# Substitutions in a minibinder against Paramecium tubulin-specific chaperone A

The target was tubulin-specific chaperone A from Paramecium, or possibly one domain of it: MAEAPLEKKIKVLMAASKRIQKEYLAYKNEIQLFENAIQGIEDNEENALKLKKQNELLVESKSMLPNTFQRLEEINQKLIDQVVELGMMNEELTEQAQQCIDQTQLFLNQINPAMI

The starting binder was: MSEEERVVRYLVEKRGFNEEELRIYIEEMKRRGKAQEFYRALQNATPSQIRNLARVAKILAKAKARAQ

Predicted structure:
């Protein structure tokens, strides 16, 4: 059974938004774990290499947040564009997608309130 | 009187639509070359559907302005 290309794309974008939000939260949790681990390591010569490695991991994880934020913005903009295009042709999907857009906008605002 | 104005007047006066919300969505459909298709689809639309579509269209317009 063939699904209309626009409707399929909207469903893919909704799934992508949810996946990217999970990725962002995973990086946030990972960062917290690295910060906690670093705080638990005594700052002395014996631990210098261990601290250096942990800080490198922390910096790497933090660097993923801006990229993941930008990816989510781009996905949500594409989703909005396709929902505006779909309009009233599929009321159920439009309503589901609007809920996803609203939820994604709230998520983006929580992690960068200046964006809306 | 243009077709857009006749459609907007009818929907606002007879069906309880919000004029600003209608015009926001109509302008977006005009940019896409779909205004005529949209006017036909409005026969079965509700004010709530247009309000929601206008809201997300505003989000898109803000995002496009920021990217430029």
């Amino acid at each position: 059974m063939a699904e209309a290309p626009l409707e399929k794309k909207i469903k893919v974008l909704m799934a992508a938004s949810k996946r990217i939000q999970k990725e962002y939260l995973a990086y946030k949790n990972e960062i917290q774990l690295f910060e906690n681990a670093i705080q638990g390591i005594e700052d002395n010569e014996e631990n210098a290499l261990k601290l250096k490695k942990q800080n490198e991991l922390l910096v790497e994880s933090k660097s993923m947040l801006p990229n993941t934020f930008q990816r989510l913005e781009e996905i949500n903009q594409k989703l909005i564009d396709q929902v505006v295009e779909l309009g009233m042709m599929n009321e159920e999907l439009t309503e589901q997608a609007q809920q996803c857009i609203d939820q994604t906008q709230l998520f983006l605002n929580q992690i960068n309130p200046a964006m809306i | 009187m243009s077709e857009e104005e006749r459609v907007v007047r009818y929907l606002v006066e007879k069906r309880g639509f919000n004029e600003e919300e209608l015009r926001i969505y109509i302008e977006e459909m005009k940019r896409r070359g779909k205004a005529q298709e949209f006017y036909r689809a409005l026969q079965n639309a509700t004010p709530s559907q247009i309000r929601n579509l206008a809201r997300v269209a505003k989000i898109l317009a803000k995002a496009k302005a920021r990217a430029q």

All structures and binding changes here were computed predictions, not experimental observations.

Step 1. The binder's Phe38, in helix 3 and resting against the target's Met88, was changed to Ile. Relative to the starting design, the first incumbent, this seemed in the prediction to leave complex formation about the same, and it was not kept. Ile38 found no steady partner, and the binder's Tyr25 and Met29 let go of the target's Val84. These contacts were apparently dispensable in this pose.

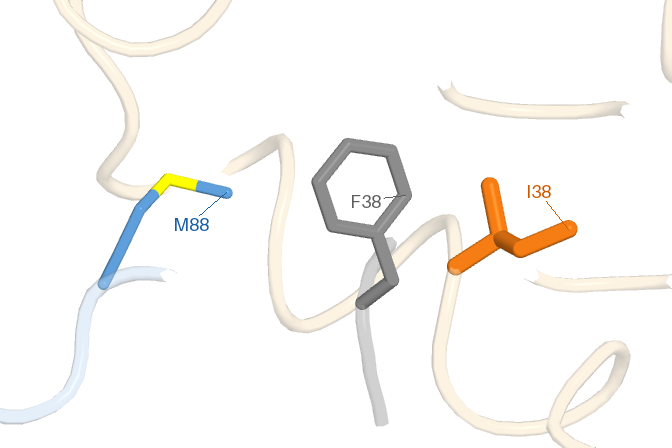
Phe38 to Ile near the target's Met88, with the old side chain in gray, the new one in orange and the target in blue. Throughout, dashed lines are the polar contacts of just the one model drawn; only those that persist from model to model count as bonds in the text.

Step 2. Leu53 to Phe altered a residue in the binder's helix 4 that lay against the target's Gly87. The variant was predicted to be a far worse binder than the incumbent and was dropped. It could not be placed on the target with confidence, so its contacts were unknown. Glycine lets a neighbor come right up to the backbone, and a rigid aromatic ring may have been too bulky for so close an approach.

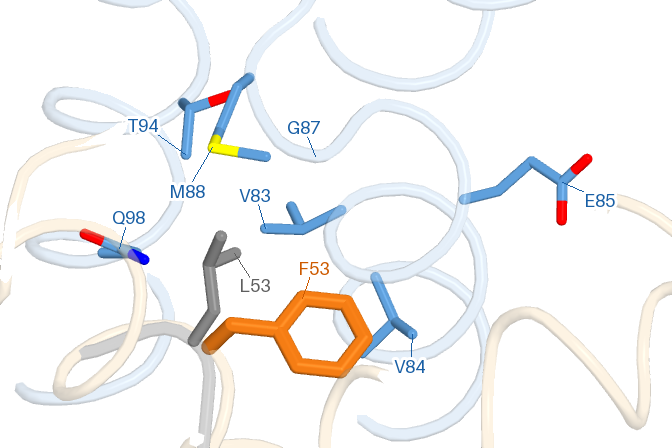
Leu53 to Phe, laid onto the earlier pose, with target residues including Val84, Gly87 and Met88.

Step 3. The same binder leucine over the target's Gly87 was replaced again, Leu53 to Glu. The upshot was that predicted binding deteriorated sharply, and Leu stayed. Again no reliable arrangement of the complex emerged. Burying a carboxylate near the target's Gly87 and Met88 would probably cost hydration with little in return. Together with the Phe result, this suggested a site selective for both shape and nonpolar character.

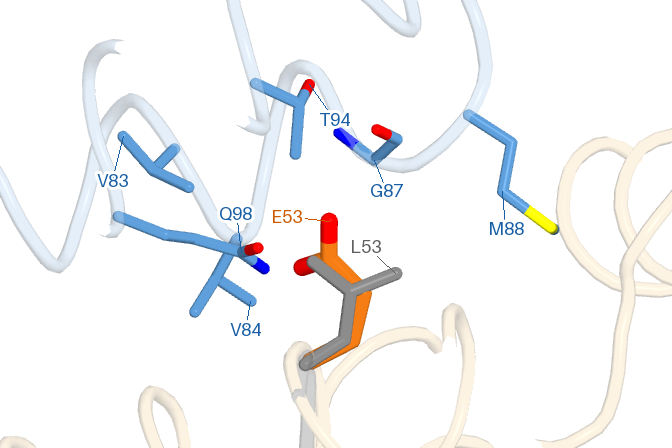
Leu53 to Glu, laid onto the earlier pose, with target residues including Val83, Gly87 and Met88.

Step 4. Phe38 to Trp was combined with Leu60 to Gln, at binder positions that had touched the target's Met88 and Ile80, respectively. The variant was predicted to engage the target less strongly than the incumbent did and was set aside. Trp38 made no lasting contact, while Gln60 stayed against Ile80 and hydrogen-bonded to the backbone of the target's Gln77. The binder's Leu53 reached Met88, but its Tyr25 and Glu28 left the target's Val84. A polar amide on a hydrophobic patch or an oversized ring could each have been responsible.

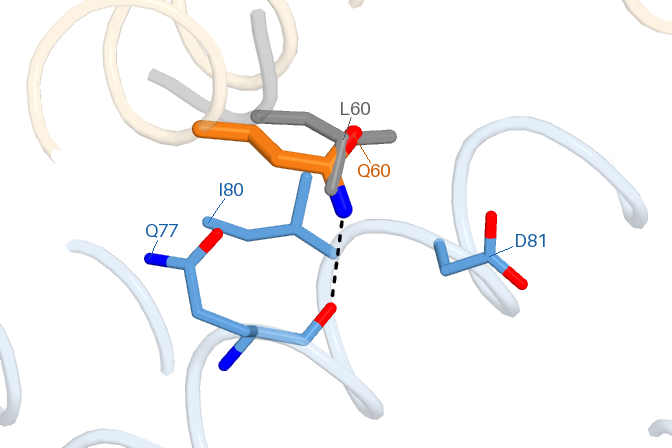
Leu60 to Gln, with the target's Gln77, Ile80 and Asp81.

Step 5. Met29 to Ile changed a residue in the binder's helix 2 that leaned on the target's Val84. Taken on its own, the substitution appeared roughly neutral for predicted binding, and Met was retained. The shorter, branched Ile only grazed Val84. As in step 1, little seemed to depend on this contact, perhaps because other binder residues also covered that valine.

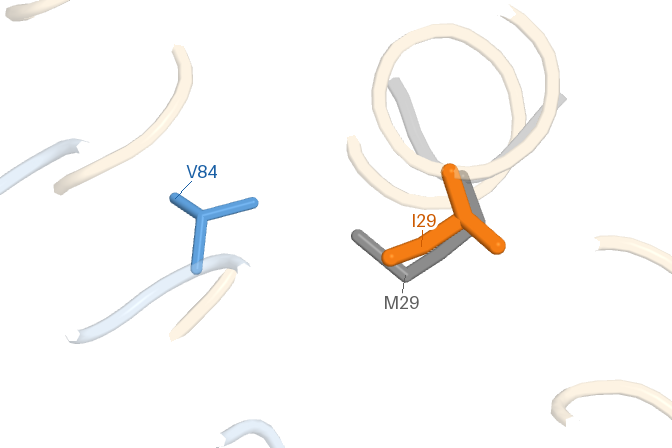
Met29 to Ile beside the target's Val84.

Step 6. Val56 to Leu lengthened a side chain in the binder's helix 4 that had touched the target's Ile101. Relative to the incumbent, it was predicted to favor complex formation strongly, and the variant became the new incumbent. Leu56 kept Ile101 and also reached the target's Ile80 and Val83. The binder's Leu60 and Arg32 settled against the target's Val84 and Glu85, respectively, while its Tyr25 and Glu28 no longer rested on Val84. In this pose, leucine probably filled a hydrophobic space that valine had left partly empty, and it also suits a helix better.

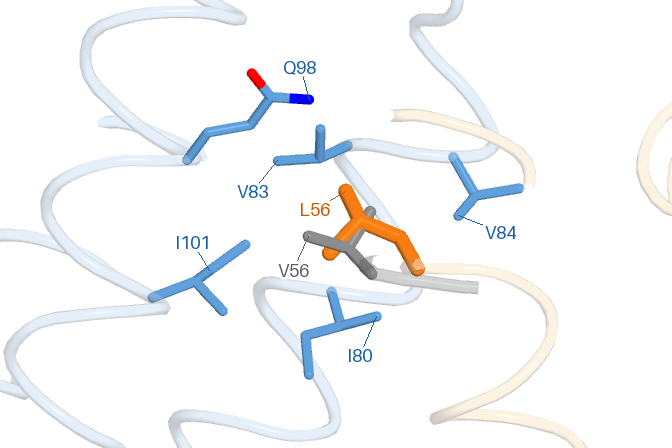
Val56 to Leu, with target residues including Ile80, Val83 and Ile101.

Step 7. Asn52 to Ala shortened a residue in the binder's helix 4 that sat against the target's Gln98. The variant was computed to be about as good a binder as the incumbent and was not adopted. Ala52 merely brushed Gln98, and the binder's Ala63 lost touch with the target's Gln77. The amide seemed to contribute little in this arrangement.

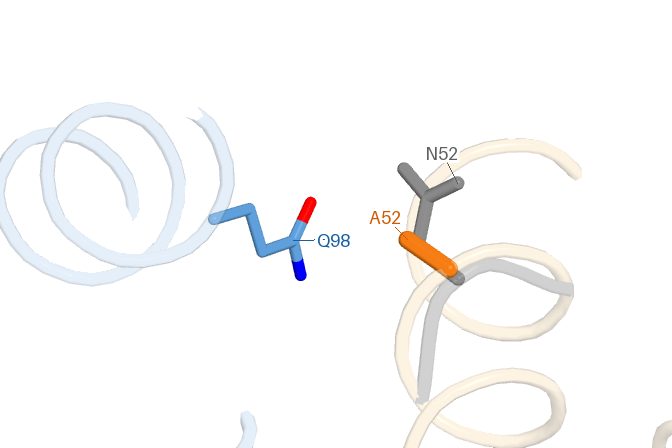
Asn52 to Ala beside the target's Gln98.

Step 8. Ala45 to Pro fell in the binder's loop before helix 4, where the alanine had touched the target's Met88. The result was that predicted binding improved, and the variant took over as incumbent. Pro45 itself had no steady contact, but the binder shifted on the target. Its Ser48 now hydrogen-bonded to the target's Glu91, its Arg51 lay against the same glutamate, and its Gln49 met Met88. In exchange, the binder's Arg32, Asn52 and Leu53 stopped resting on Glu85, Gln98 and Gly87, respectively. Proline restricts the backbone, so the gain probably came indirectly, from a loop that presented the start of helix 4 differently.

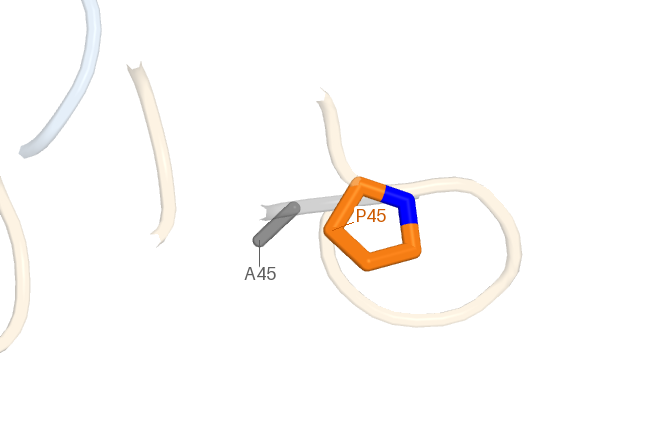
Ala45 to Pro, with the old binder laid onto the new pose and no target residue close enough to be drawn.

Step 9. Leu56 to Met was made in the shifted pose, where this binder leucine sat among the target's Val83, Gly87, Met88 and Thr94. The variant was predicted to engage the target less strongly than the incumbent did, so Leu remained. Met56 touched Val84 and Gly87 and gave up the rest. The binder's Asn52 gained a hydrogen bond to the backbone of the target's Met89, and its Ile59 reached Ile101, evidently without compensating. The longer, more flexible chain may have been awkward to accommodate here.

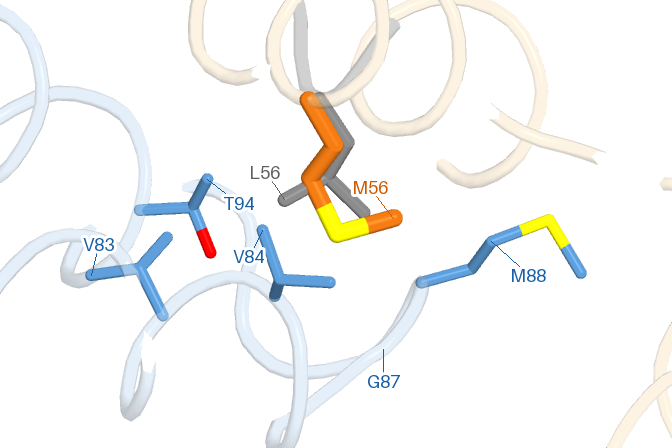
Leu56 to Met, with target residues including Val84, Gly87 and Thr94.

Step 10. Lys62 to Arg exchanged one positive side chain for another in the binder's helix 4, where the lysine only just reached the target's Asp102. By itself, it appeared to leave predicted binding essentially unchanged, and it was not carried forward. Arg62 did form a salt bridge with Asp102. An ion pair at the edge of an interface competes with water, which may explain why it added so little.

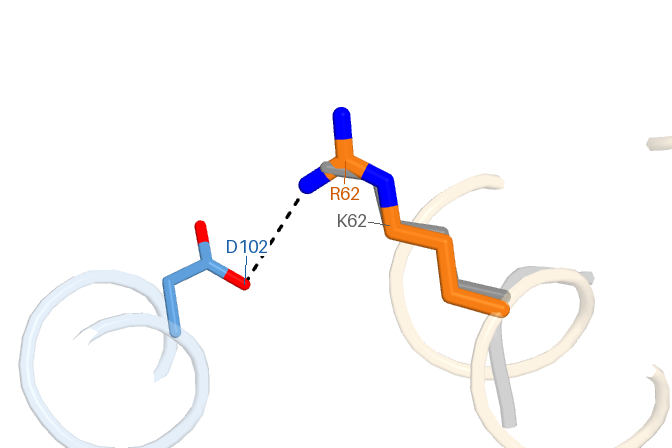
Lys62 to Arg beside the target's Asp102.

Step 11. Tyr25 to Ser removed a ring from the binder's helix 2 that by then made only glancing contact with the target's Met88. Relative to the incumbent, it was predicted to disfavor complex formation severely and was rejected. The modelled complex no longer had a dependable pose. So faint a contact did not explain the loss. The ring may instead have braced the binder's own helices, a job that a small polar serine would do poorly.

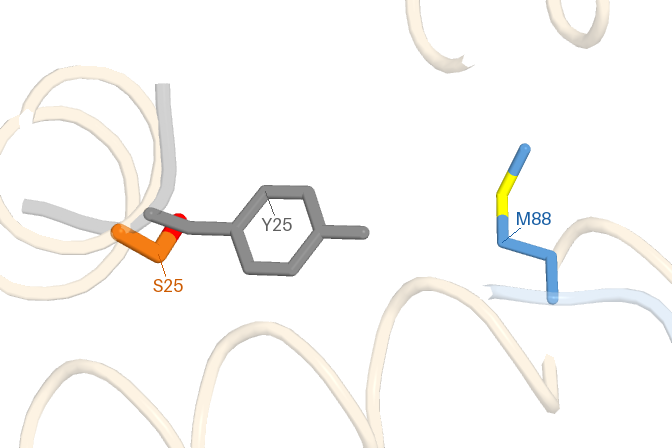
Tyr25 to Ser, laid onto the earlier pose, with the target's Met88.

Step 12. Arg55 to Tyr and Ile59 to Thr came together in the binder's helix 4. Arg55 had stretched along the target's Thr94, Glu95 and Gln98, hydrogen-bonding to the last, and Ile59 had also touched Gln98. The variant was predicted to be a worse binder than the incumbent, and neither substitution was kept. Tyr55 lay against Gln98 and Asp102 and hydrogen-bonded to the aspartate, while Thr59 met Ile80. The pose moved, bringing the binder's Lys34, Ala41 and Thr46 to the target's Glu85, Met88 and Glu91, respectively. However, Glu91 lost its hydrogen bond with the binder's Ser48 and its salt bridge with Arg51. That loss may have mattered, though it could not be assigned to either substitution.

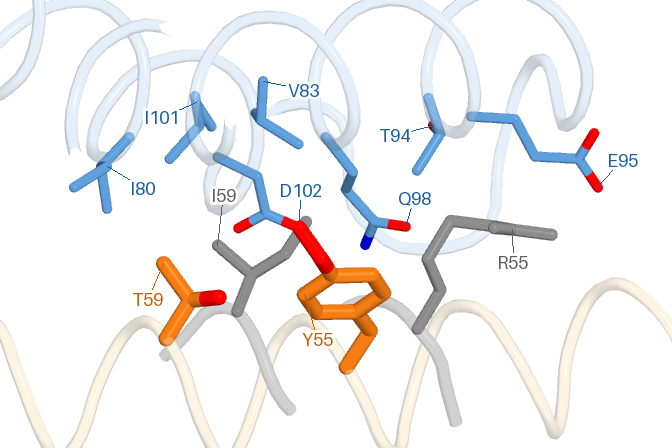
Arg55 to Tyr and Ile59 to Thr, with target residues including Ile80, Gln98 and Asp102.

Step 13. Leu56 to Ile moved the branch point of the binder side chain lying against the target's Val83, Gly87, Met88 and Thr94. In sum, predicted binding held about steady, and the incumbent stood. Ile56 kept Gly87 and Thr94 and traded the others for Val84. The binder's Asn52 and Ile59 made the same gains as in step 9, and its Leu60 met Val84. Compact isoleucine seemed easier to fit than methionine, although the contacts alone did not clearly explain the difference.

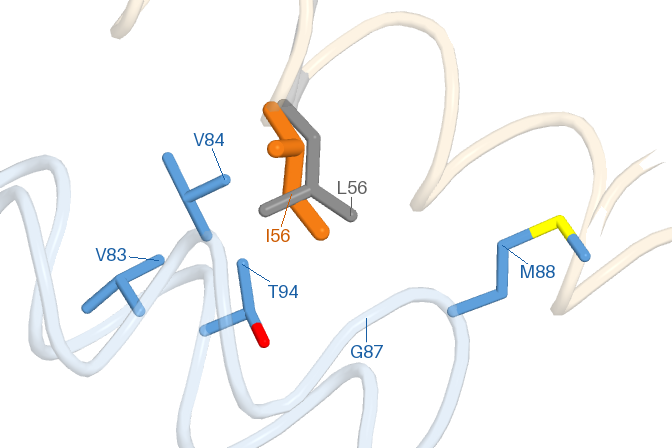
Leu56 to Ile, with target residues including Val84, Gly87 and Thr94.

Step 14. Asn52 to Ala was paired with Leu56 to Ala. The binder's Asn52 had by now hydrogen-bonded to the target's Thr94 and to the backbone of Gly87 and Met88, and also touched Glu91. Leu56 still lay against Val83, Gly87, Met88 and Thr94. The variant was predicted to engage the target more strongly than the incumbent did and replaced it. Ala52 rested on Met88 and Glu91, and Ala56 on Gly87. The binder's Tyr25 regained its contact and backbone hydrogen bond with the target's Val84. Less favorably, its Lys34 lost a hydrogen bond to the backbone of Glu85, and its Glu28 came near the like-charged Asp81. Small, helix-favoring residues may have let helix 4 seat better against the target's loop, with the bulk that helped in step 6 no longer needed after the shift. Neither alanine could be credited alone, since step 7 had tested Ala52 in a different pose.

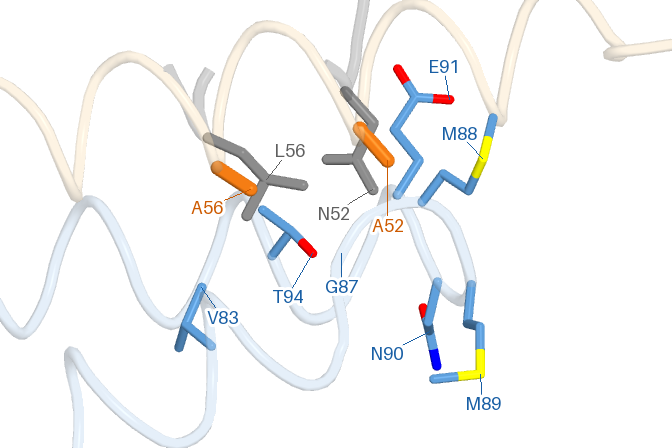
Asn52 to Ala and Leu56 to Ala, with target residues including Gly87, Met88, Glu91 and Thr94.

Step 15. Lys34 to Glu reversed a charge in the binder's helix 3, where the lysine had lain against the target's Glu85 in a salt bridge. Taken on its own, it appeared about neutral in the prediction, and Lys was retained. Glu34 sat close to Glu85 despite their shared charge. The binder's Arg32 lost its salt bridge with the target's Asp81, while its Glu28 moved away from that aspartate. Relief of that repulsion may have offset the losses, or these charges may have been well screened by water.

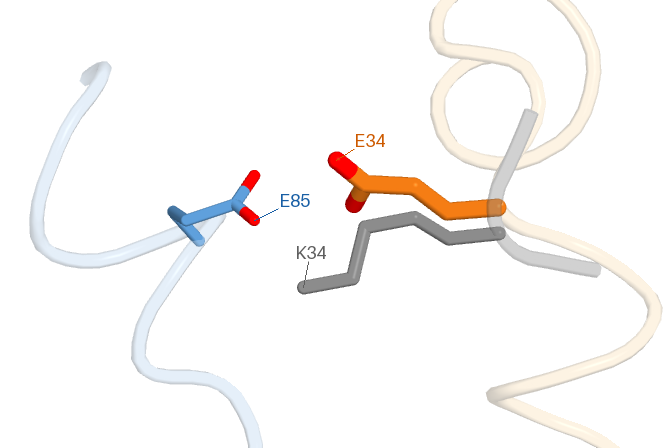
Lys34 to Glu beside the target's Glu85.

Step 16. Lys34 to Leu was combined with Leu60 to Arg, replacing binder residues that had paired with the target's Glu85 and rested on its Val84, respectively. Relative to the incumbent, the pair was predicted to disfavor complex formation heavily and was discarded. No trustworthy pose was obtained. Because position 34 had tolerated charge reversal, a long, charged arginine on the hydrophobic patch was the likelier cause, though the two substitutions were not tested separately.

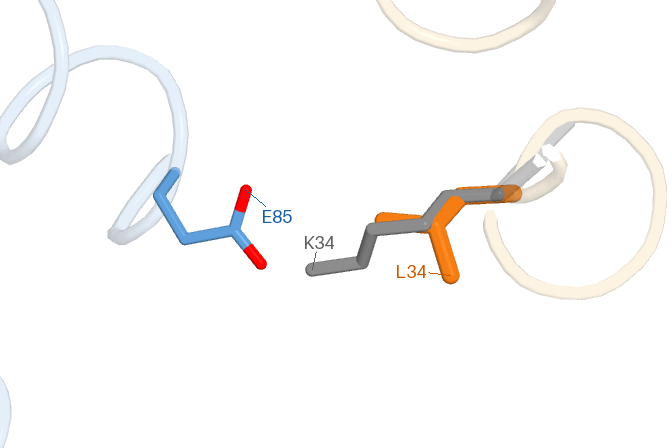
Lys34 to Leu, laid onto the earlier pose, with the target's Glu85.

The best design overall came from step 14 and differed from the start by Ala45 to Pro, Asn52 to Ala and Val56 to Ala, the last by way of Leu. It was predicted to bind far better than the starting design, with a confidently modelled interface.

Its sequence was: MSEEERVVRYLVEKRGFNEEELRIYIEEMKRRGKAQEFYRALQNPTPSQIRALARAAKILAKAKARAQ

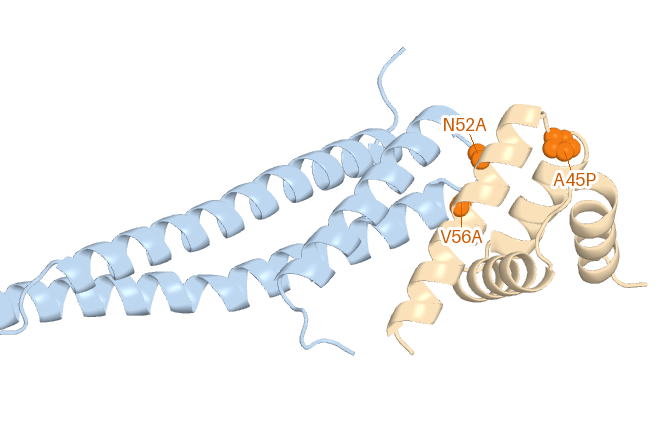
The final complex, with the target in pale blue, the binder in pale orange and the side chains that differ from the start as orange spheres.

For this target, the predictions favored a binder helix with a nonpolar face laid over the target's Ile80, Val84, Gly87, Met88 and Ile101. On the binder, that meant Leu53 on Met88, Leu60 on Val84 and Ile59 against Ile80 and Ile101, with Pro45 in the preceding loop and alanines at 52 and 56 facing the target's loop. The preferred size at 56 seemed to depend on the pose and on its neighbor at 52. The binder's Tyr25 was worth keeping, perhaps as much for the fold as for its hold on Val84.

Around that center, the favored design met the target's polar, largely acidic rim with hydrogen-bond donors and positive charges: Ser48 and Arg51 at Glu91, Arg55 along Thr94, Glu95 and Gln98, and Arg32 at Asp81 and Glu85. Salt bridges from binder positions 34 and 62 made little predicted difference. The predictions argued against Phe or Glu at 53, Ser at 25 and Met at 56. Less certainly, because these came only in pairs, they argued against polar or charged residues at 60 and against replacing Arg55 and Ile59 with Tyr and Thr.